A serine near the start of a helix is the landmark of this site. In acyl carrier proteins, this serine of the Asp-Ser-Leu motif carries the phosphopantetheine arm. The target here is the Act minimal PKS acyl carrier protein from Amycolatopsis cihanbeyliensis, and the binder is a nanobody. Every structure and outcome below is computed, and none has been checked by experiment.

Target sequence: MRTFTFADLQDALDASLGAGNAIPLYEHNLDTTYDELGVDSLTLYELVTRIQDNFAVAVTDDQVDQMTTPRRTLDTVNARLADGAETTA

Starting nanobody: EVQLVESGGGLVQPGGSLRLSCAASGYTGSIGLMGWYRQAPGKGREFVAAIYRSGSTEYADSVKGRFTISRDNSKNTVYLQMNSLRAEDTAVYYCAAGVRGSGVRVYWGQGTQVTVSS

Predicted structure:
């Protein structure tokens, strides 16, 4: 079963922010909101787009609205990946 | 295919104004979020402003009070009114749209150059 890791999230966020200004993720800021981290709504949409493409998952509108923190992003994407595995099993 | 067409860029003196436009077409879902990013030479891409379909807005601190974003939902067009322009506003401005449907996806325009120089 494929999982979406902390490193995967950092890579996707780096790609979504572009060159110049990175926002490093740590254990202590996983529950900090994207707004507080300086991640705007369009960057968040780009982040979700990249995750959907790279991991072949679809994240619903309601799920995107609930992705307020890095931890919620990890949980949501991994739940979607687990749903796919259960369906094929 | 979703296409975003920017217009309104150009050369302007400091303190001047420009109005950028971006029209979206070819989408099959709803456009929940539209906005603008900019990228100056040798710098990373910087968020400028965004507007939700509801009319709620977000602005970067560097442009608050000087830039105003608006949208015409009937034309799926977003506008960026840029006042009190400064040299540091010089950049390529990219339109972006967040489309919702069977998933979420961001589409980008080709960019329009804004140059603030005396």
């Amino acid at each position: 079963m494929r999982t979406f890791t902390f490193a995967d999230l950092q890579d996707a966020l780096d790609a979504s922010l572009g060159a110049g200004n990175a926002i490093p993720l740590y254990e202590h800021n996983l529950d900090t909101t994207y707004d507080e981290l300086g991640v705007d709504s369009l960057t968040l949409y780009e982040l979700v787009t990249r995750i959907q493409d790279n991991f072949a998952v679809a994240v619903t509108d309601d799920q995107v609205d609930q992705m307020t923190t890095p931890r919620r992003t990890l949980d949501t994407v991994n739940a979607r990946l687990a749903d796919g595995a259960e369906t094929t099993a | 295919e979703v296409q975003l067409v920017e217009s309104g860029g150009g050369l302007v003196q400091p303190g001047g104004s420009l109005r950028l436009s971006c029209a979206a077409s070819g989408y099959t879902g709803s456009i929940g979020l539209m906005g603008w990013y900019r990228q100056a030479p040798g710098k990373g891409r910087e968020f400028v402003a965004a507007i939700y379909r509801s009319g709620s807005t977000e602005y970067a601190d560097s442009v608050k009070g000087r830039f105003t974003i608006s949208r015409d939902n009937s034309k799926n067009t977003v506008y960026l009114q840029m006042n009190s322009l400064r040299a540091e506003d010089t950049a390529v401005y990219y339109c972006a749209a967040g489309v919702r449907g069977s998933g979420v996806r961001v589409y980008w325009g080709q960019g329009t150059q804004v140059t603030v120089s005396s």

Numbering runs sequentially along each chain and follows no antibody scheme. In the starting model, the target's serine, Ser41, hydrogen bonds to the binder's Tyr52 and Glu58 in CDR2. The target's Leu42 lies against binder residues Leu33, Tyr37, Ala50 and Ala96, while CDR3 runs past the target's Tyr45, Thr49 and Gln52. Each step mutates the binder and is compared with the best design so far.

G101V with G103S makes predicted binding no different. Both CDR3 positions sit at the edge of the interface. Val101 only grazes the target's Asp61, as the glycine did, and Ser103 stays loosely near the target's Gln52 and Val59 while also brushing Asp61. The added side chains seem to find little to hold, and neither is kept.

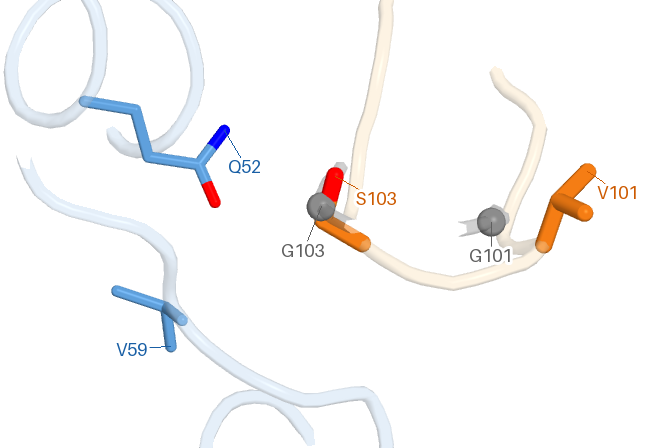
G101V and G103S near the target's Gln52 and Val59, with old side chains in gray, new ones in orange and target residues in blue. The close-ups each come from a single predicted structure, whose polar contacts are dashed; the text goes by what most predictions agree on, which may be fewer bonds.

Here is the call for G35L: predicted binding is down. The binder's Gly35, in CDR1, lies just within reach of the target's Leu42. With leucine there, the model cannot place the binder reliably, so there are no new contacts to read. The glycine may be leaving room that the target needs, and it stays.

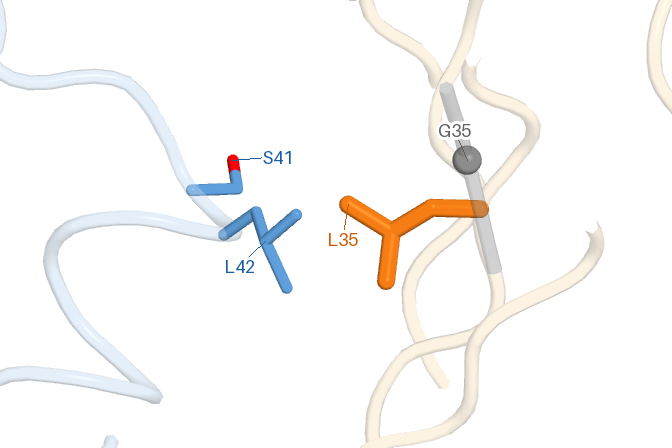
G35L beside the target's Ser41 and Leu42.

Where V104I is made, the modelled affinity is preserved. Val104, in CDR3, rests against the target's Tyr45 and Val64, and its backbone hydrogen bonds to Thr49 and Gln52. Isoleucine keeps all this and also reaches the target's Val48. The hydrophobic patch evidently has space for another carbon but offers no clear reward, so valine remains.

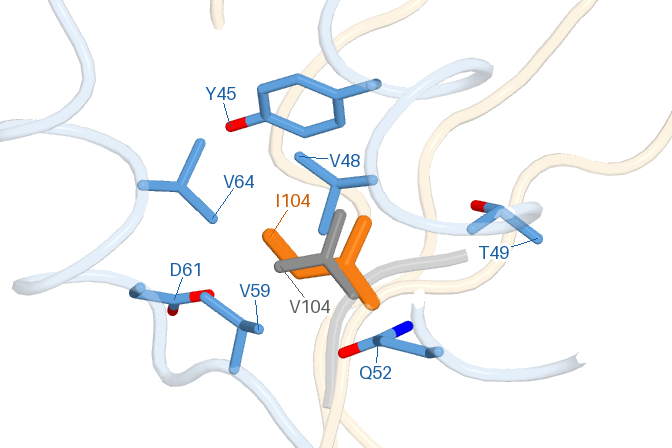
V104I among the target's Tyr45, Val48, Thr49, Gln52 and Val64.

E58M makes predicted binding weaker. The binder's Glu58 hydrogen bonds to both the side chain and the backbone of the target's Ser41. Methionine has a similar length but no carboxylate, and the variant has no dependable docked structure. The likely lesson is that Ser41 needs a polar partner here, and the glutamate is retained.

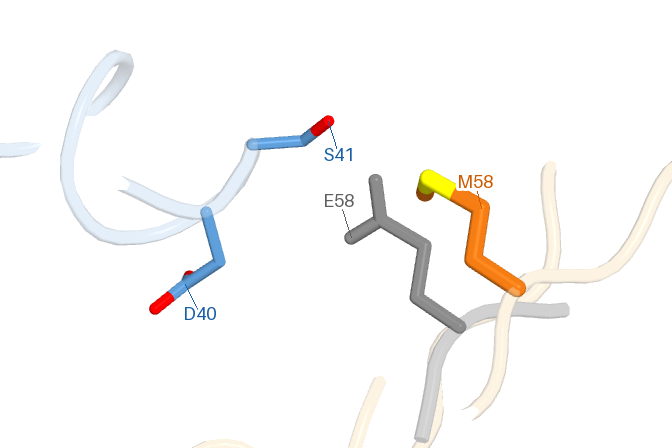
E58M next to the target's Asp40 and Ser41.

For V104A, the computed call is that binding is down. Alanine trims away the branches that met the target's Tyr45 and Val64, and the binder's placement becomes uncertain. Since isoleucine is tolerated and alanine is not, this position probably needs enough hydrophobic bulk to fill the patch. Val104 stays.

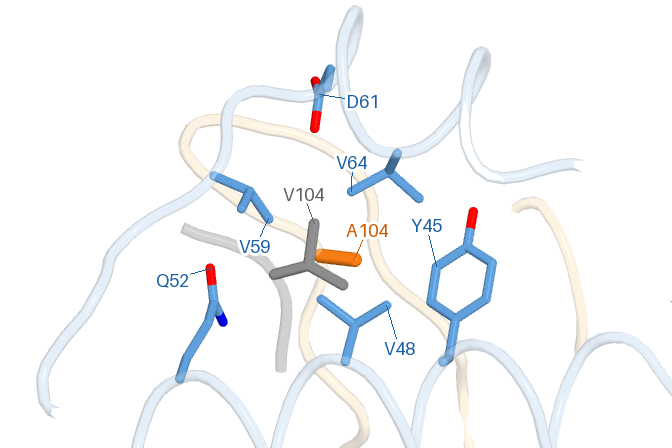
V104A facing the target's Tyr45, Val48 and Val64.

With G35F, the predicted affinity slips. A rigid aromatic ring replaces the glycine beside the target's Leu42, and again no trustworthy complex emerges. Two large hydrophobic residues have now done poorly here, which suggests a shortage of space. The mutation is dropped.

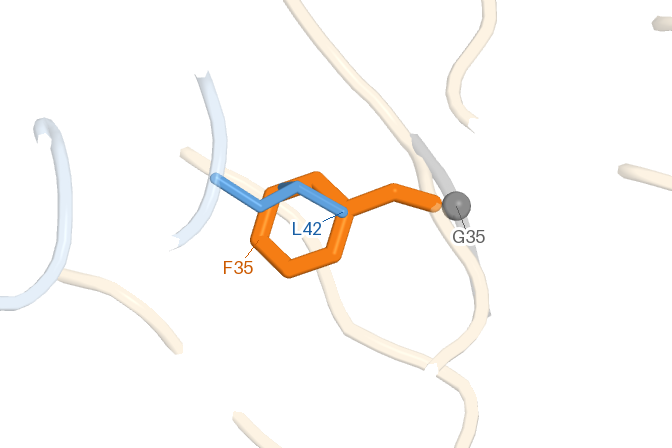
G35F near the target's Leu42, with the variant laid onto the earlier design's pose.

R100H leaves modelled binding about the same. Arg100, in CDR3, lies against the target's Tyr45 and Asp61, hydrogen bonds to Tyr45 and forms a salt bridge with Asp65. Histidine gives up the salt bridge but keeps the other contacts and adds a hydrogen bond to Asp61. Either the exchange is even or the bridge contributes little. The starting design is still the best so far.

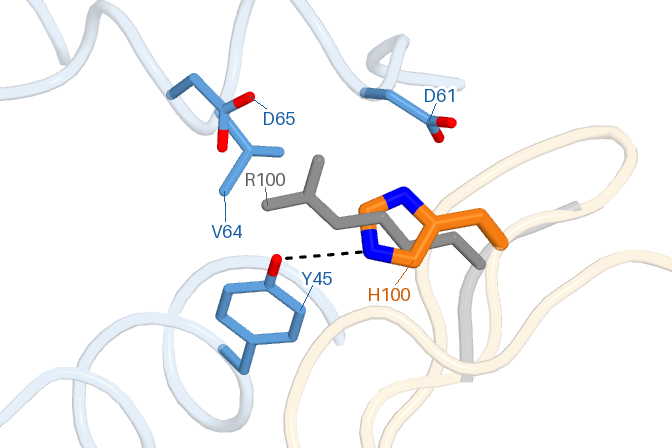
R100H by the target's Tyr45, Asp61, Val64 and Asp65.

The call for L33I is that predicted binding is up. This CDR1 residue touches the target's Ser41, Leu42 and Tyr45 both before and after the mutation. Elsewhere, the backbone of the binder's Gly101 gains a hydrogen bond to the target's Asp61, and its Trp108 settles against Glu46, although its Arg45 comes near the target's like-charged Arg50. Branching closer to the backbone may seat the binder a little differently, but the unchanged local contacts do not establish that. L33I is carried forward.

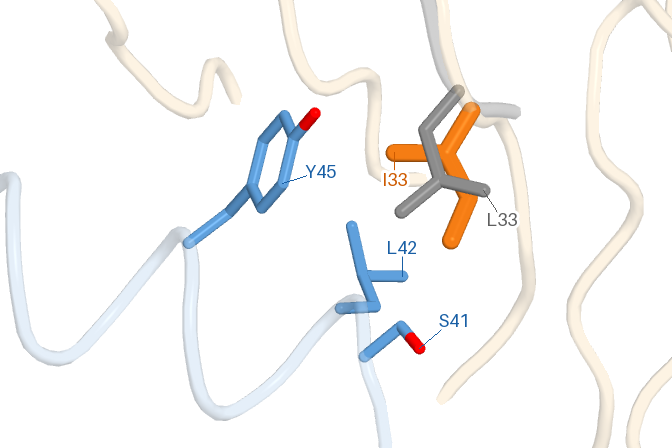
L33I against the target's Ser41, Leu42 and Tyr45.

Where I33R and R105S are made together, the predicted affinity falls sharply. The first puts a long, charged side chain where isoleucine met the target's Leu42 and Tyr45. The second removes a CDR3 arginine that lay along the target's Thr49 and formed a salt bridge with Asp53. The model finds no convincing arrangement for the complex. Either change could be costly, and this step cannot separate them, so both are discarded.

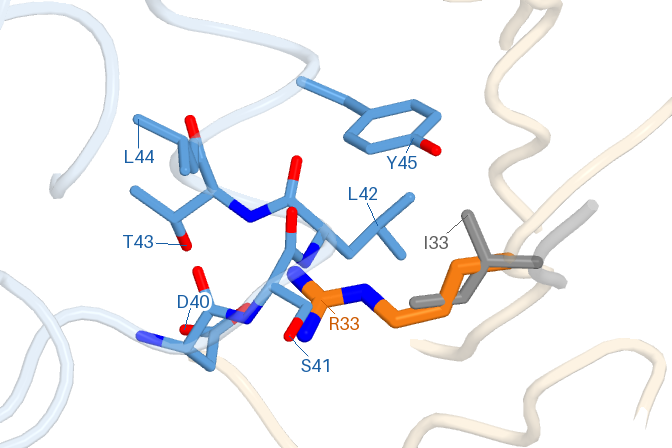
I33R near the target's Ser41, Leu42 and Tyr45, with the variant laid onto the earlier design's pose.

Y52A with G98A makes predicted binding stronger. The binder's Tyr52 touched and hydrogen bonded to the target's Ser41, whereas Ala52 has no lasting contact. In CDR3, Gly98 only skimmed the target's Leu42 and Tyr45, and Ala98 now sets a methyl group against Tyr45. The binder's Arg100 leaves that ring, and its Val104 gains a backbone-to-backbone hydrogen bond with the target's Val59. Neither mutation can be credited alone, though the tyrosine's bond is clearly dispensable in this combination. Both join the best design so far.

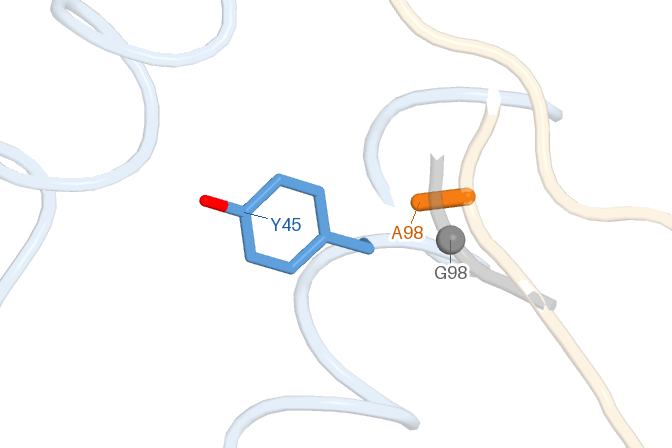
G98A beside the target's Tyr45.

Here is the call for A50G: modelled binding is down. Ala50, in CDR2, makes only light contact with the target's Leu42 at this point, and glycine loses even that. A new contact between the binder's Val104 and the target's Asp61 does not compensate. The methyl may help enclose Leu42, or glycine may loosen the strand. Ala50 stays.

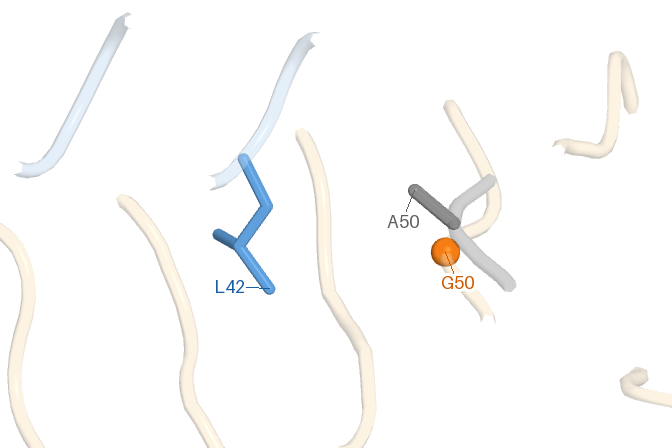
A50G near the target's Leu42.

With V106I, the computed affinity climbs. Val106, in CDR3, lies against the target's Tyr45 and Glu46, with a backbone hydrogen bond to Thr49. Isoleucine keeps these and extends to Leu42. The binder's Phe47 also meets Leu42, its Tyr37 gains a hydrogen bond to the target's Asp40, and its Val104 reaches Thr60. The extra carbon plausibly fills a gap beside the target's leucine, and V106I is carried forward.

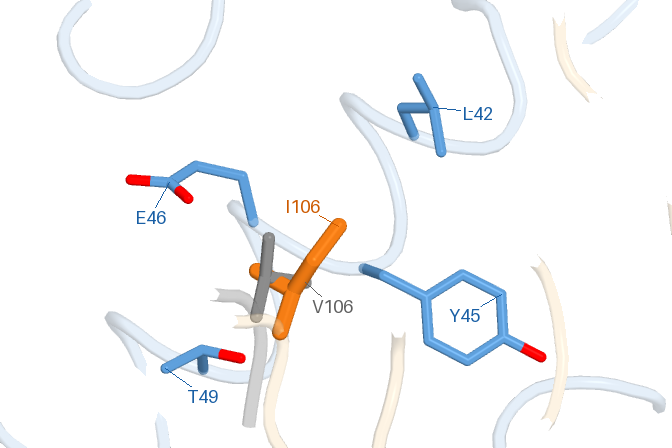
V106I among the target's Leu42, Tyr45, Glu46 and Thr49.

G35L, tried again on this newer design, makes predicted binding much weaker. This time the contacts can be read. Where glycine hardly reached the target, leucine presses against Ser41 and Leu42. However, the binder's Ile33 loses Leu42, and its Tyr37 loses its hydrogen bonds to the target's Thr43. The new side chain appears to wedge the surfaces apart, costing more than it gains. Gly35 is retained.

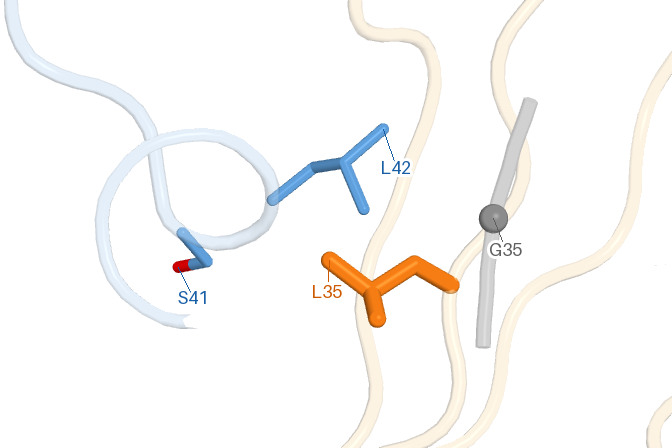
G35L against the target's Ser41 and Leu42.

For S102R, the call is that predicted binding is up. Ser102, in CDR3, hovers near the target's Ala58, Val59 and Thr60, and arginine likewise only brushes Ala58 and Thr60. The contacts do not explain the gain. A positive charge may suit this generally acidic target, but no new salt bridge appears. S102R becomes part of the best design so far.

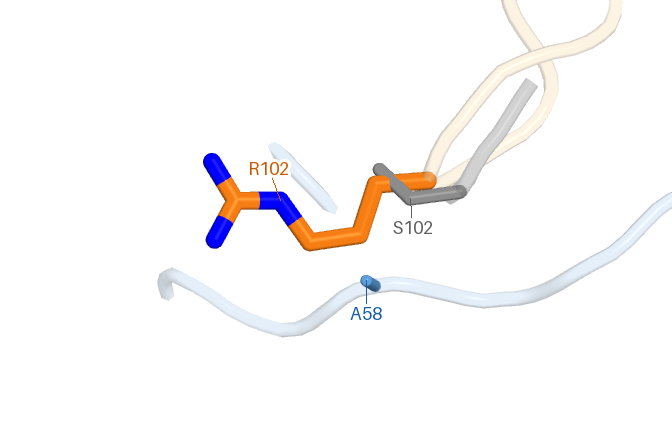
S102R near the target's Ala58.

Where I106V is made, the modelled affinity slips. Valine keeps the target's Tyr45, Glu46 and Thr49 but no longer reaches Leu42, and the binder's Val104 loses Thr60. The reversal undoes contacts that came with isoleucine, supporting the idea that the longer reach matters. Ile106 stays.

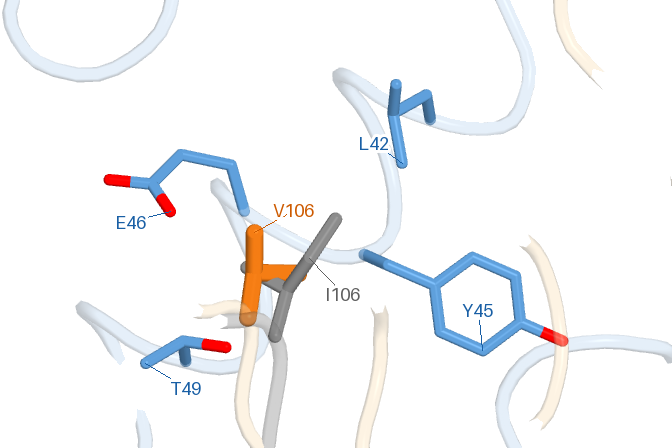
I106V among the target's Leu42, Tyr45, Glu46 and Thr49.

A96H makes predicted binding weaker. Ala96, at the base of CDR3, touches the target's Leu42, and so does histidine, so the contacts alone give no reason. A larger, polar ring may fit poorly against a leucine in close quarters. The alanine is kept.

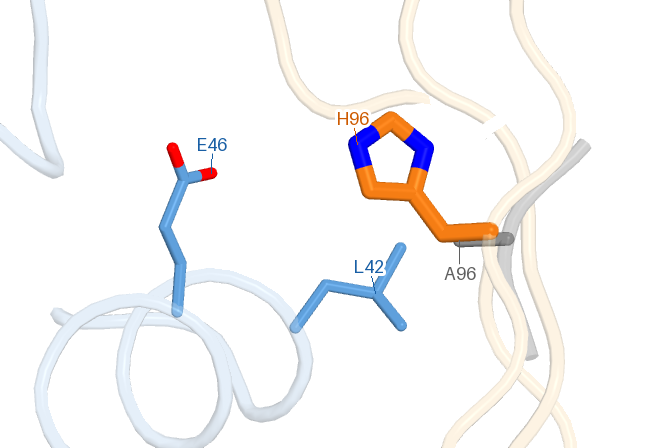
A96H near the target's Leu42 and Glu46.

Here is the call for M34T with I106V: computed binding is far down. Met34, in CDR1, only grazes the target's Leu42, and threonine makes no consistent contact. Val106 again falls short of Leu42, the binder's Phe47 loses it too, and its Val104 loses the target's Thr60 and Asp61. I106V alone cost less, so M34T probably adds to the damage. Position 34 usually points into a nanobody's core, where methionine may support the binding face. Neither mutation is kept.

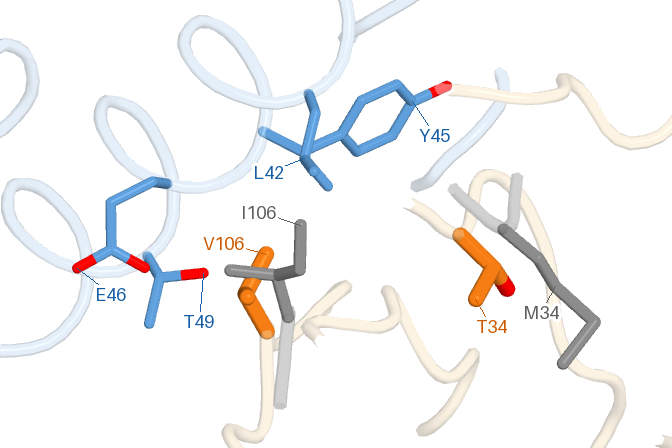
I106V and M34T, shown with the target's Leu42, Tyr45, Glu46 and Thr49.

With V104P, the predicted affinity drops steeply. Proline keeps valine's contacts with the target's Tyr45, Thr60, Asp61 and Gln52, and even adds Val48 and Val64. But the backbone-to-backbone hydrogen bond to Val59 disappears, as do the binder's Arg100 salt bridge with Asp61 and its Phe47 contact with Leu42. Proline has no backbone NH and restricts the loop's shape, which probably outweighs the wider contact. Val104 remains.

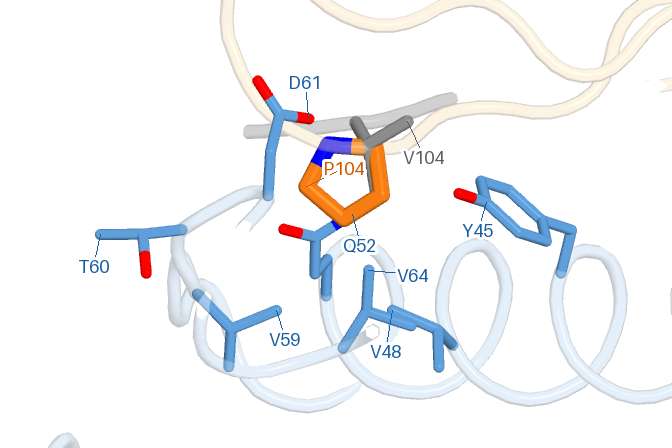
V104P among the target's Tyr45, Val48, Val59, Thr60, Asp61 and Val64.

The best design overall carries L33I, Y52A, G98A, S102R and V106I. It is predicted to bind far better than the starting nanobody, and its interface is modelled with confidence.

Final nanobody: EVQLVESGGGLVQPGGSLRLSCAASGYTGSIGIMGWYRQAPGKGREFVAAIARSGSTEYADSVKGRFTISRDNSKNTVYLQMNSLRAEDTAVYYCAAAVRGRGVRIYWGQGTQVTVSS

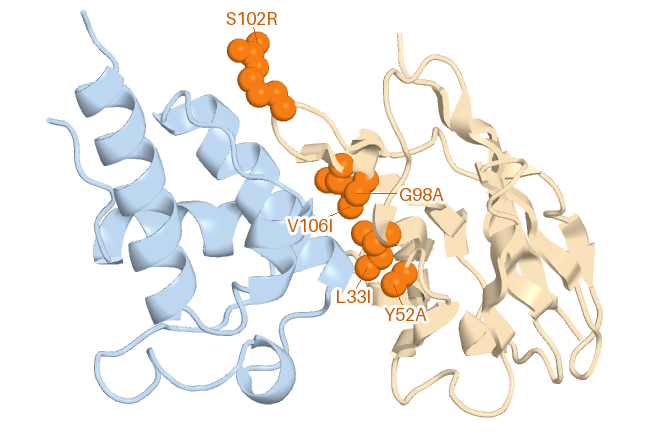
The whole final complex, with the target in pale blue, the binder in pale orange and side chains that differ from the start as orange spheres.

The predictions favor a close hydrophobic fit around the target's Leu42 and Tyr45. On the binder, that means isoleucine at 33 and 106, small alanines at 50 and 96, and glycine at 35 to leave room, with the framework's Tyr37, Phe47 and Trp108 completing the enclosure of Leu42. Ala98 meets Tyr45, though its benefit was seen only together with Ala52. Position 104 is best served by a branched hydrophobic residue whose backbone can hydrogen bond to the target's Gln52 and Val59.

Around this center, the favored design places polar partners: Glu58 for the target's Ser41, Tyr37 for Asp40 and Thr43, Trp108 for Glu46, Arg105 for Asp53 and Arg100 for Asp61. Of these, Glu58 has the most direct support, while position 100 also accepted histidine in the starting design. Arginine is preferred at 102 for reasons the contacts leave open.

The predictions argue against bulk at 35, histidine at 96, methionine at 58, proline at 104 and smaller side chains at 50, 104 or 106. They also caution against threonine at 34 and against pairing arginine at 33 with serine at 105. Added contact appears to help on this target only when it leaves the fit around Leu42 and the neighboring hydrogen bonds intact.